Q: The site on SsgA, a Streptomyces sporulation and cell division protein, is largely a helical surface where greasy side chains lie among acidic ones. How does a binder cover the first kind while accommodating the second? Here are the target and a 65-residue minibinder.

Target: MGRGDQATVRVDTVAALDVSDAWVALVAVDLVYRSRDPLAVEMVLRAPGEEGISWTFAWEVLAQGQVEPTGEGDVRVRPSWGSTGIRCVEVALGPFPTVCVRLPEQDVVSFVNALRARVHGDLRQVAEALDCELAVIMADA

Starting binder: SAEKPERMLERLRELMKELKAGNMEVVDEMEELIEEMMEEFEKHGFPNTVERLKEALEYVKRLRQ

Folding the sequences together gives this model.
Amino acid sequence: MGRGDQATVRVDTVAALDVSDAWVALVAVDLVYRSRDPLAVEMVLRAPGEEGISWTFAWEVLAQGQVEPTGEGDVRVRPSWGSTGIRCVEVALGPFPTVCVRLPEQDVVSFVNALRARVHGDLRQVAEALDCELAVIMADA
Amino acid sequence: SAEKPERMLERLRELMKELKAGNMEVVDEMEELIEEMMEEFEKHGFPNTVERLKEALEYVKRLRQ
């Protein structure tokens, strides 16, 4: 009953990945948030016929990064324009070699808005569990 | 790093299990973890949880004597 992996908020989209100066590949991207792991976002990149590669990072990196360059470790997010001038959110992944994907702005905005409505309440559930554990610690005095 | 609160809670449970088993070597790590939790929950507006973490921190510090 592996219910811990069930997504609470999910946006599936297609991102642009530069392959060379002349070629752009389209990759499937899943943005995933789970209430049991509040504050975290999972981004899964998958090419056709391949296993996905997963990156986990703080939701604020995506929320802030959609409006101004923001980074956390090997994940950096910034607003960008694709080759057609359409507004995108660029996500750079990994130290070296860096993989850069451009997501449609509206898909990122929709995902972030859904998270903003949920994150505090989901974090409250963790805080309540923590309060119980702390009471146990101090009751054994 | 991005799953901090849930991982912090899970780690606290592990350290508590060791402490109840008589392993006093975990006290330093428990203090550090509680301090990190205080920072995280204060940042996200949970002052009552921070206060309980402060109480727990003082309790853990007394175990060290």

A: Every structure and binding outcome here is a computational prediction, not a measurement. Each design is compared with its parent, the best binder up to that point.

Q: Does R13K with F41V make a stronger binder than the start?

A: Binder Arg13, in helix 1, forms a salt bridge with target Glu133, and Phe41, in helix 2, lies against target Leu123, Ala127 and Leu130. The pair is predicted to be far weaker, with no reliable bound arrangement. Valine may be too small for that patch, but this design cannot separate the swaps.

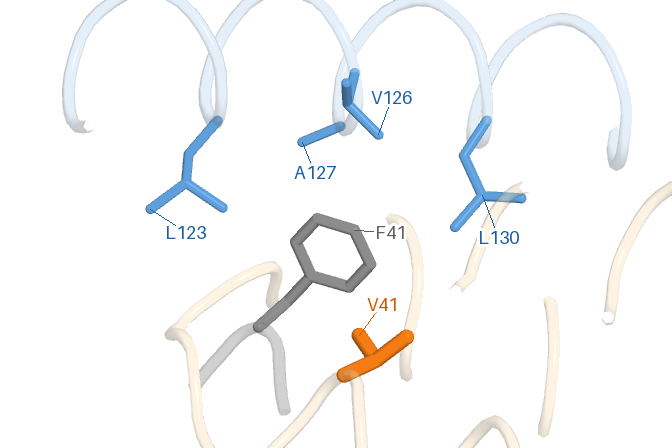
Binder swap F41V, with the old side chain gray, the new one orange, and target Leu123, Val126, Ala127 and Leu130 blue. Each close-up shows one of several predicted models, with close polar atoms joined by dashes; the text goes by what most predictions agree on, which may be fewer bonds.

Q: Would I regret ordering E6W?

A: Binder Glu6, in helix 1, touches target Arg36. You shouldn't, as predicted binding improves. Tryptophan reaches target Pro38, Gln125, Val126 and Ala129, and binder Phe41 also picks up target Val126. The broad ring probably buries surface between the target's loop and helix. This design becomes the parent.

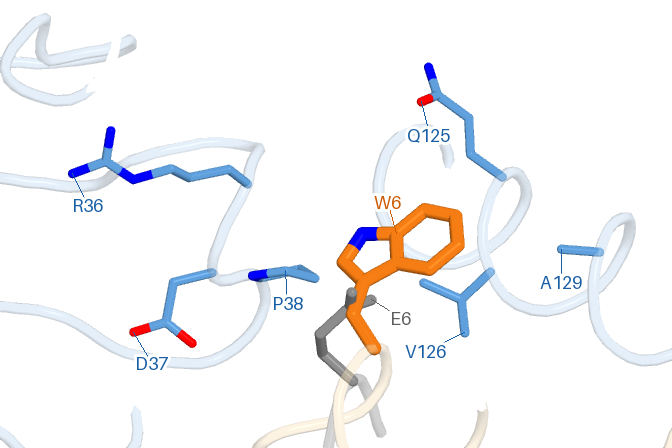
E6W beside target Arg36, Pro38, Gln125, Val126 and Ala129.

Q: Does F46Y with T49I impair binding?

A: The binder's loop residue Phe46 contacts target His120, Leu123, Arg124 and Ala127, while its Thr49, in helix 3, touches target Leu130 and hydrogen-bonds to Asp131. Yes, modelled binding suffers. Tyrosine adds hydrogen bonds to the target backbone at His120 and Arg124, but isoleucine cannot bond to target Asp131, which also loses binder Arg52. Stranding that carboxylate may be costly, though either swap could be responsible.

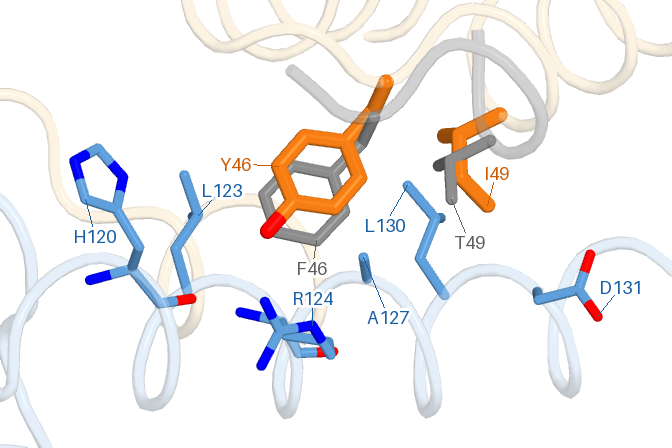
F46Y and T49I with target His120, Leu123, Arg124, Ala127, Leu130 and Asp131.

Q: Does the F46Q design bind less well than the parent?

A: This removes the binder ring lying across target His120, Leu123, Arg124 and Ala127. Yes, it is predicted to bind far less well. No dependable placement emerges, presumably because a flexible, polar amide cannot replace the ring's packing.

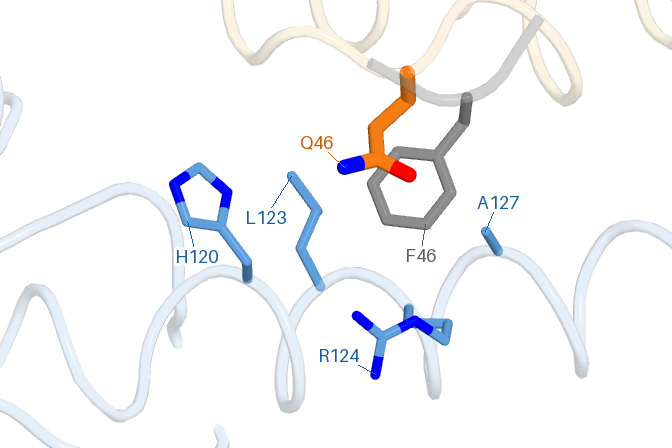
F46Q with target His120, Leu123, Arg124 and Ala127.

Q: Is R13K alone stronger than the parent?

A: Binder Arg13 pairs with target Glu133. No, the two are computed to be about equivalent, so the parent stays. Lysine still touches that glutamate, without the salt bridge. This points to F41V as the earlier problem, although that design lacked binder Trp6.

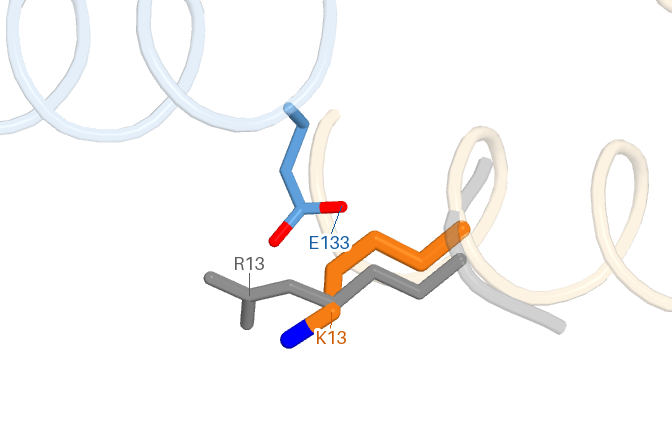
R13K next to target Glu133.

Q: Is R52D a swap I'd regret?

A: Binder Arg52, in helix 3, makes a salt bridge to target Asp131. Probably, since predicted binding gets worse. Aspartate puts two negative charges close together, and the binder shifts, its Pro5 leaving target Leu39, Leu123 and Val126. Repulsion in place of attraction is the likely cause.

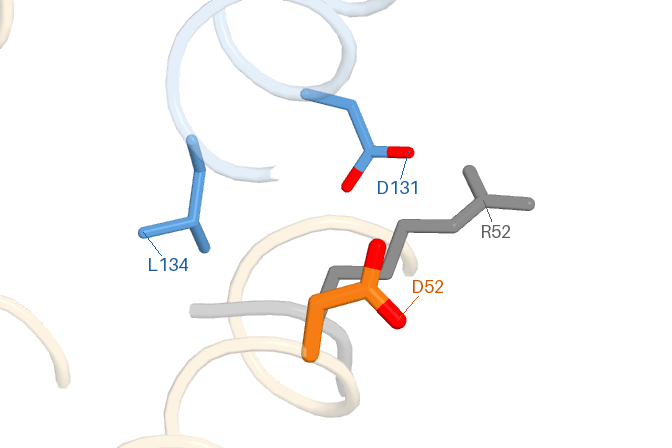
R52D near target Asp131 and Leu134.

Q: Does P5E harm binding?

A: Binder Pro5, early in helix 1, nestles against target Leu39, Leu123 and Val126. Yes, binding is expected to weaken. Glutamate keeps the latter two contacts, but it and binder His44 both lose target Leu39, and the histidine's hydrogen bonds to target Glu60 and His120 disappear. A compact, uncharged ring seems better suited to this greasy spot.

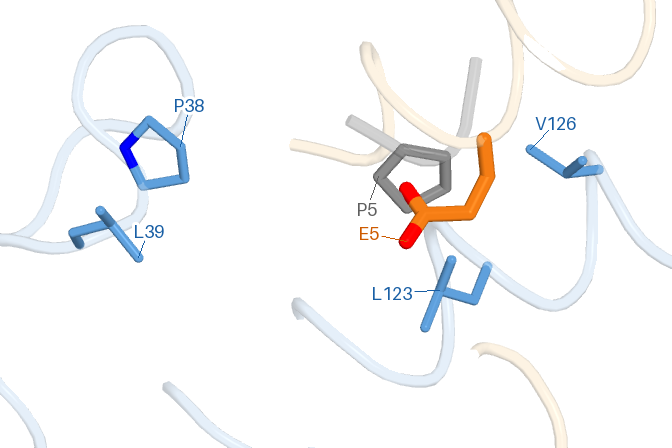
P5E among target Pro38, Leu39, Leu123 and Val126.

Q: Does the L9Y design hold the target less well?

A: Binder Leu9, in helix 1, meets target Ala129, Leu130 and Glu133. No, it is modelled to bind about as well. Tyrosine meets the same three residues, suggesting room for a ring but little to gain. The parent keeps leucine.

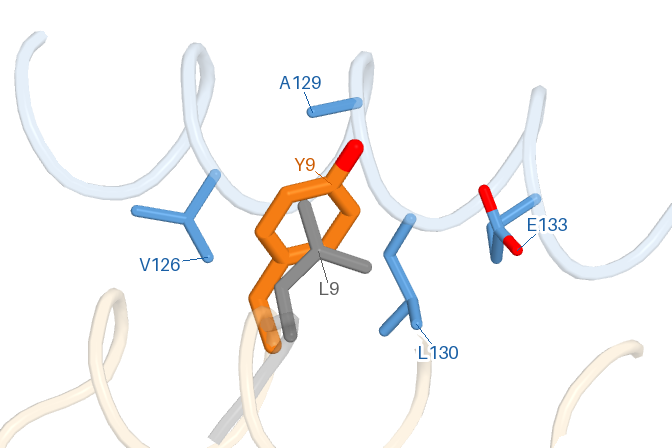
L9Y with target Val126, Ala129, Leu130 and Glu133.

Q: Does L53M give a stronger binder?

A: Binder Leu53, in helix 3, rests on target Leu130 and Leu134. No, predicted strength is much the same, and the swap is not kept. Methionine preserves both contacts, so either hydrophobic chain apparently serves.

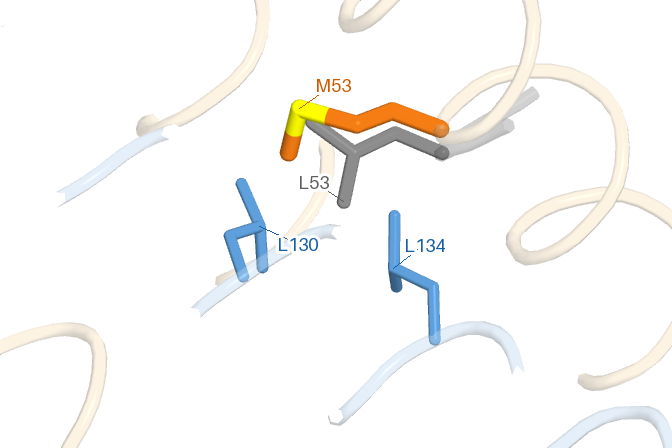
L53M beside target Leu130 and Leu134.

Q: Would I be sorry to have ordered Y59R?

A: Binder Tyr59, in helix 3, covers target Ile137, Met138 and Ala141. Not really; computed binding is essentially unchanged. Arginine loses the isoleucine, keeps the other two and hydrogen-bonds to the backbone of target Met138. Gains and losses may cancel, and tyrosine stays.

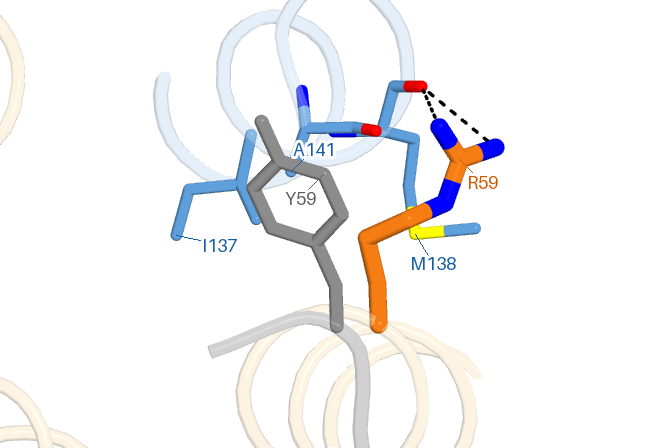
Y59R with target Ile137, Met138 and Ala141.

Q: Is binding impaired by F41P with R52K?

A: Binder Phe41 spans target Leu123, Val126, Ala127 and Leu130, and binder Arg52 pairs with target Asp131. Yes, the prediction is weaker binding. Proline makes no lasting target contact and may distort helix 2, while lysine touches target Asp131 and Leu134 without a salt bridge. Both could contribute.

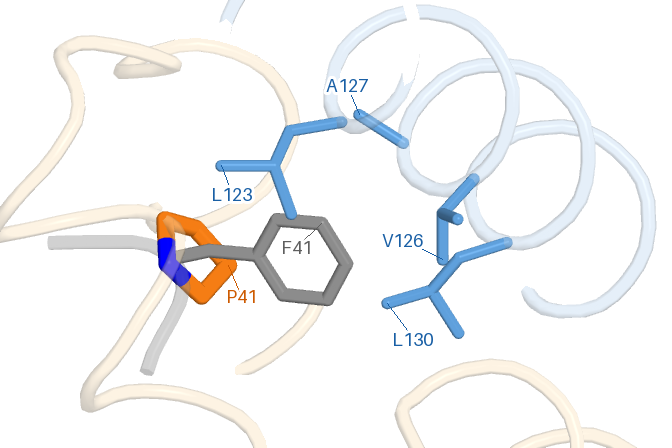
F41P with target Leu123, Val126, Ala127 and Leu130.

Q: Does the T49Q design bind less well?

A: Binder Thr49 touches target Leu130 and hydrogen-bonds to Asp131. No, it is expected to bind about equally well, leaving the parent in place. Glutamine retains both interactions and adds target Ala127, which fits the idea that the aspartate prefers a polar neighbour.

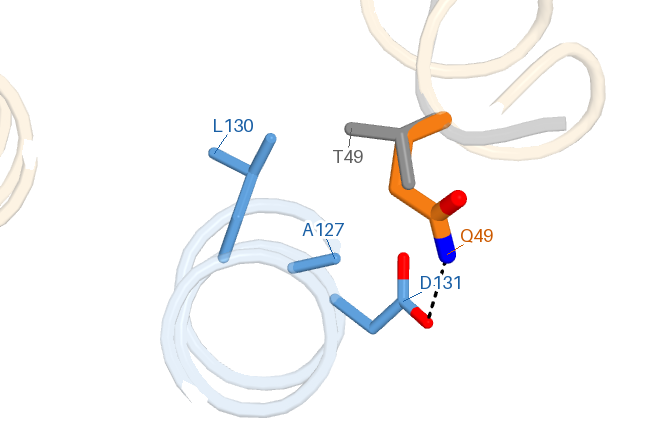
T49Q near target Ala127, Leu130 and Asp131.

Q: Is L12K any stronger than the parent?

A: Binder Leu12, in helix 1, only grazes target Leu130, Leu134 and Ile137. No, it is predicted to be far weaker. Lysine contacts target Leu130 and forms a salt bridge with Glu133, but binder Leu9 loses target Ala129 and Glu133, and binder Lys20 loses its bridge to target Asp140. A charge in these oily surroundings may cost more than the new pairing returns.

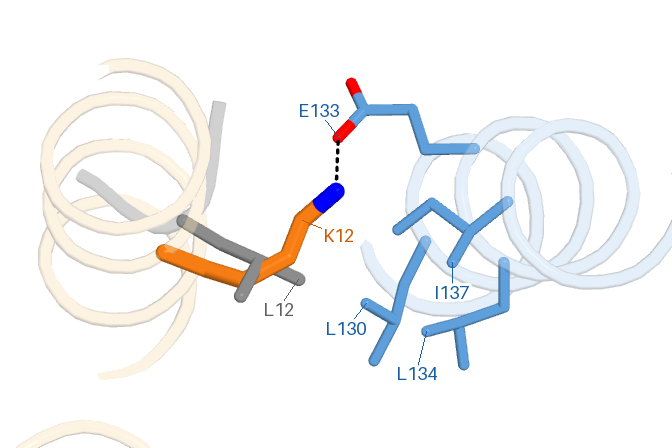
L12K among target Leu130, Glu133, Leu134 and Ile137.

Q: Would ordering M16Q be cause for regret?

A: Binder Met16, a turn further along helix 1, leans on target Ile137. No, modelled binding improves. Glutamine contacts target Glu133, Val136 and Ile137, and binder Met30 and Ala56 gain target Ile137 and Met138 respectively, although the bridge from binder Lys20 to target Asp140 goes. An amide plausibly suits this border between acidic and hydrophobic surface. This design, carrying E6W and M16Q, becomes the parent.

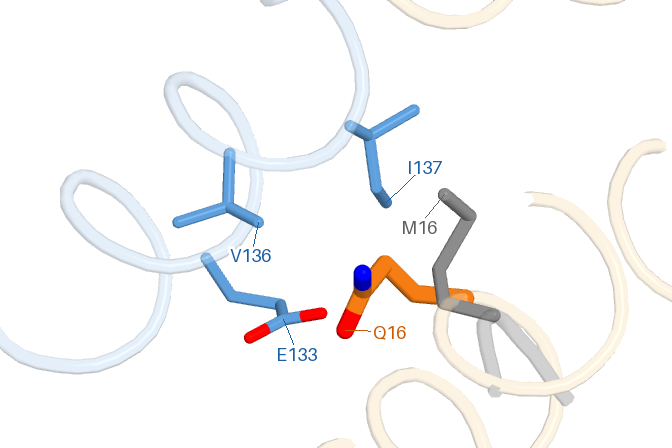
M16Q beside target Glu133, Val136 and Ile137.

Q: Does the reversal W6E impair binding?

A: Binder Trp6 now contacts target Arg36, Pro38, Gln125, Val126 and Ala129. Yes, predicted binding drops. Glutamate merely brushes target Arg36 and Val126, and binder Pro5 and Phe41 both lose that valine. The ring appears to help seat its neighbours, and it stays.

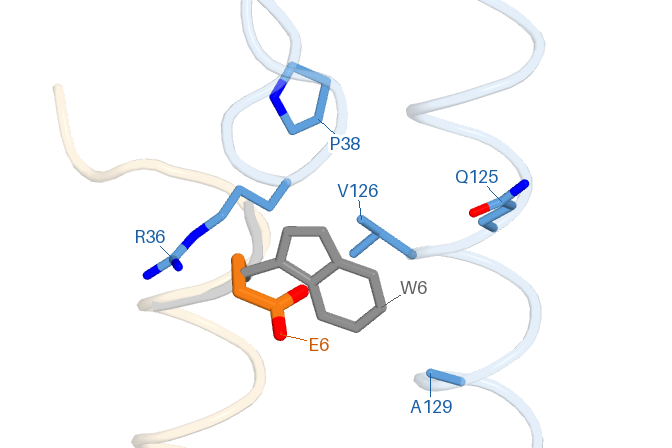
W6E with target Arg36, Pro38, Gln125, Val126 and Ala129.

Q: Does E40K with F41W bind less well than the parent?

A: In binder helix 2, Glu40 touches target Leu39, and Phe41 covers target Leu123, Val126, Ala127 and Leu130. No, it is computed to bind better, and both swaps are kept. Lysine has no persistent target contact, while tryptophan covers the same four residues. The larger ring may fill the patch more fully, or the charge reversal may suit an acidic target; neither swap is tested alone.

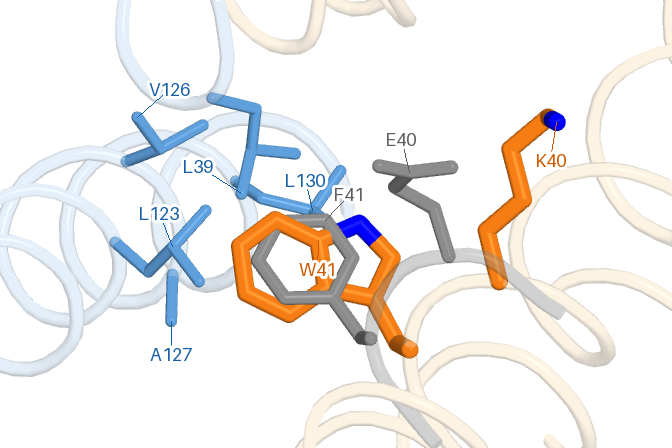
E40K and F41W with target Leu39, Leu123, Val126, Ala127 and Leu130.

Q: Which design is best overall?

A: The one carrying E6W, M16Q, E40K and F41W. It is predicted to bind far better than the start, with a confidently modelled interface in which binder Gln16 hydrogen-bonds to target Glu133.

Final binder: SAEKPWRMLERLRELQKELKAGNMEVVDEMEELIEEMMEKWEKHGFPNTVERLKEALEYVKRLRQ

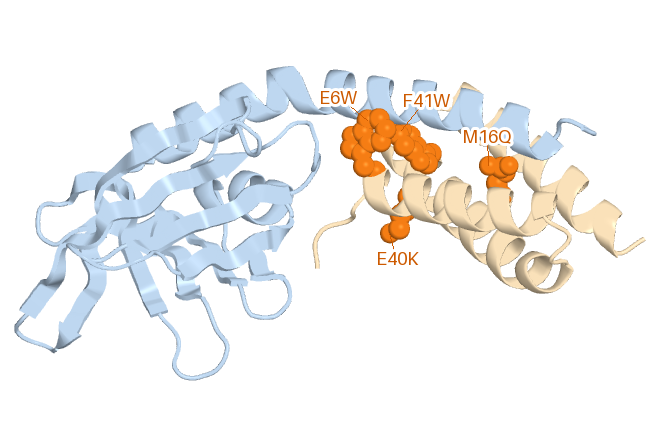
The whole final complex, with the target pale blue, the binder pale orange and side chains that differ from the start as orange spheres.

Q: What does this target want from a binder?

A: The predictions favor large rings on its hydrophobic surface: binder Trp6 between target Pro38 and Val126, and Phe46 plus an aromatic at binder position 41 around target Leu123 and Ala127. They also favor proline at binder position 5 and leucine at 12. Beside the acids they prefer polar partners, with binder Gln16 at target Glu133, and binder Arg52 and probably a hydrogen-bond donor at 49 facing target Asp131. Binder positions 9, 13, 53 and 59 tolerate the alternatives tried.

They disfavor charges at binder positions 5 and 12, glutamate at 6, an acid at 52, glutamine at 46 and, less certainly, small side chains at 41. A new salt bridge or hydrogen bond does not by itself promise better predicted binding.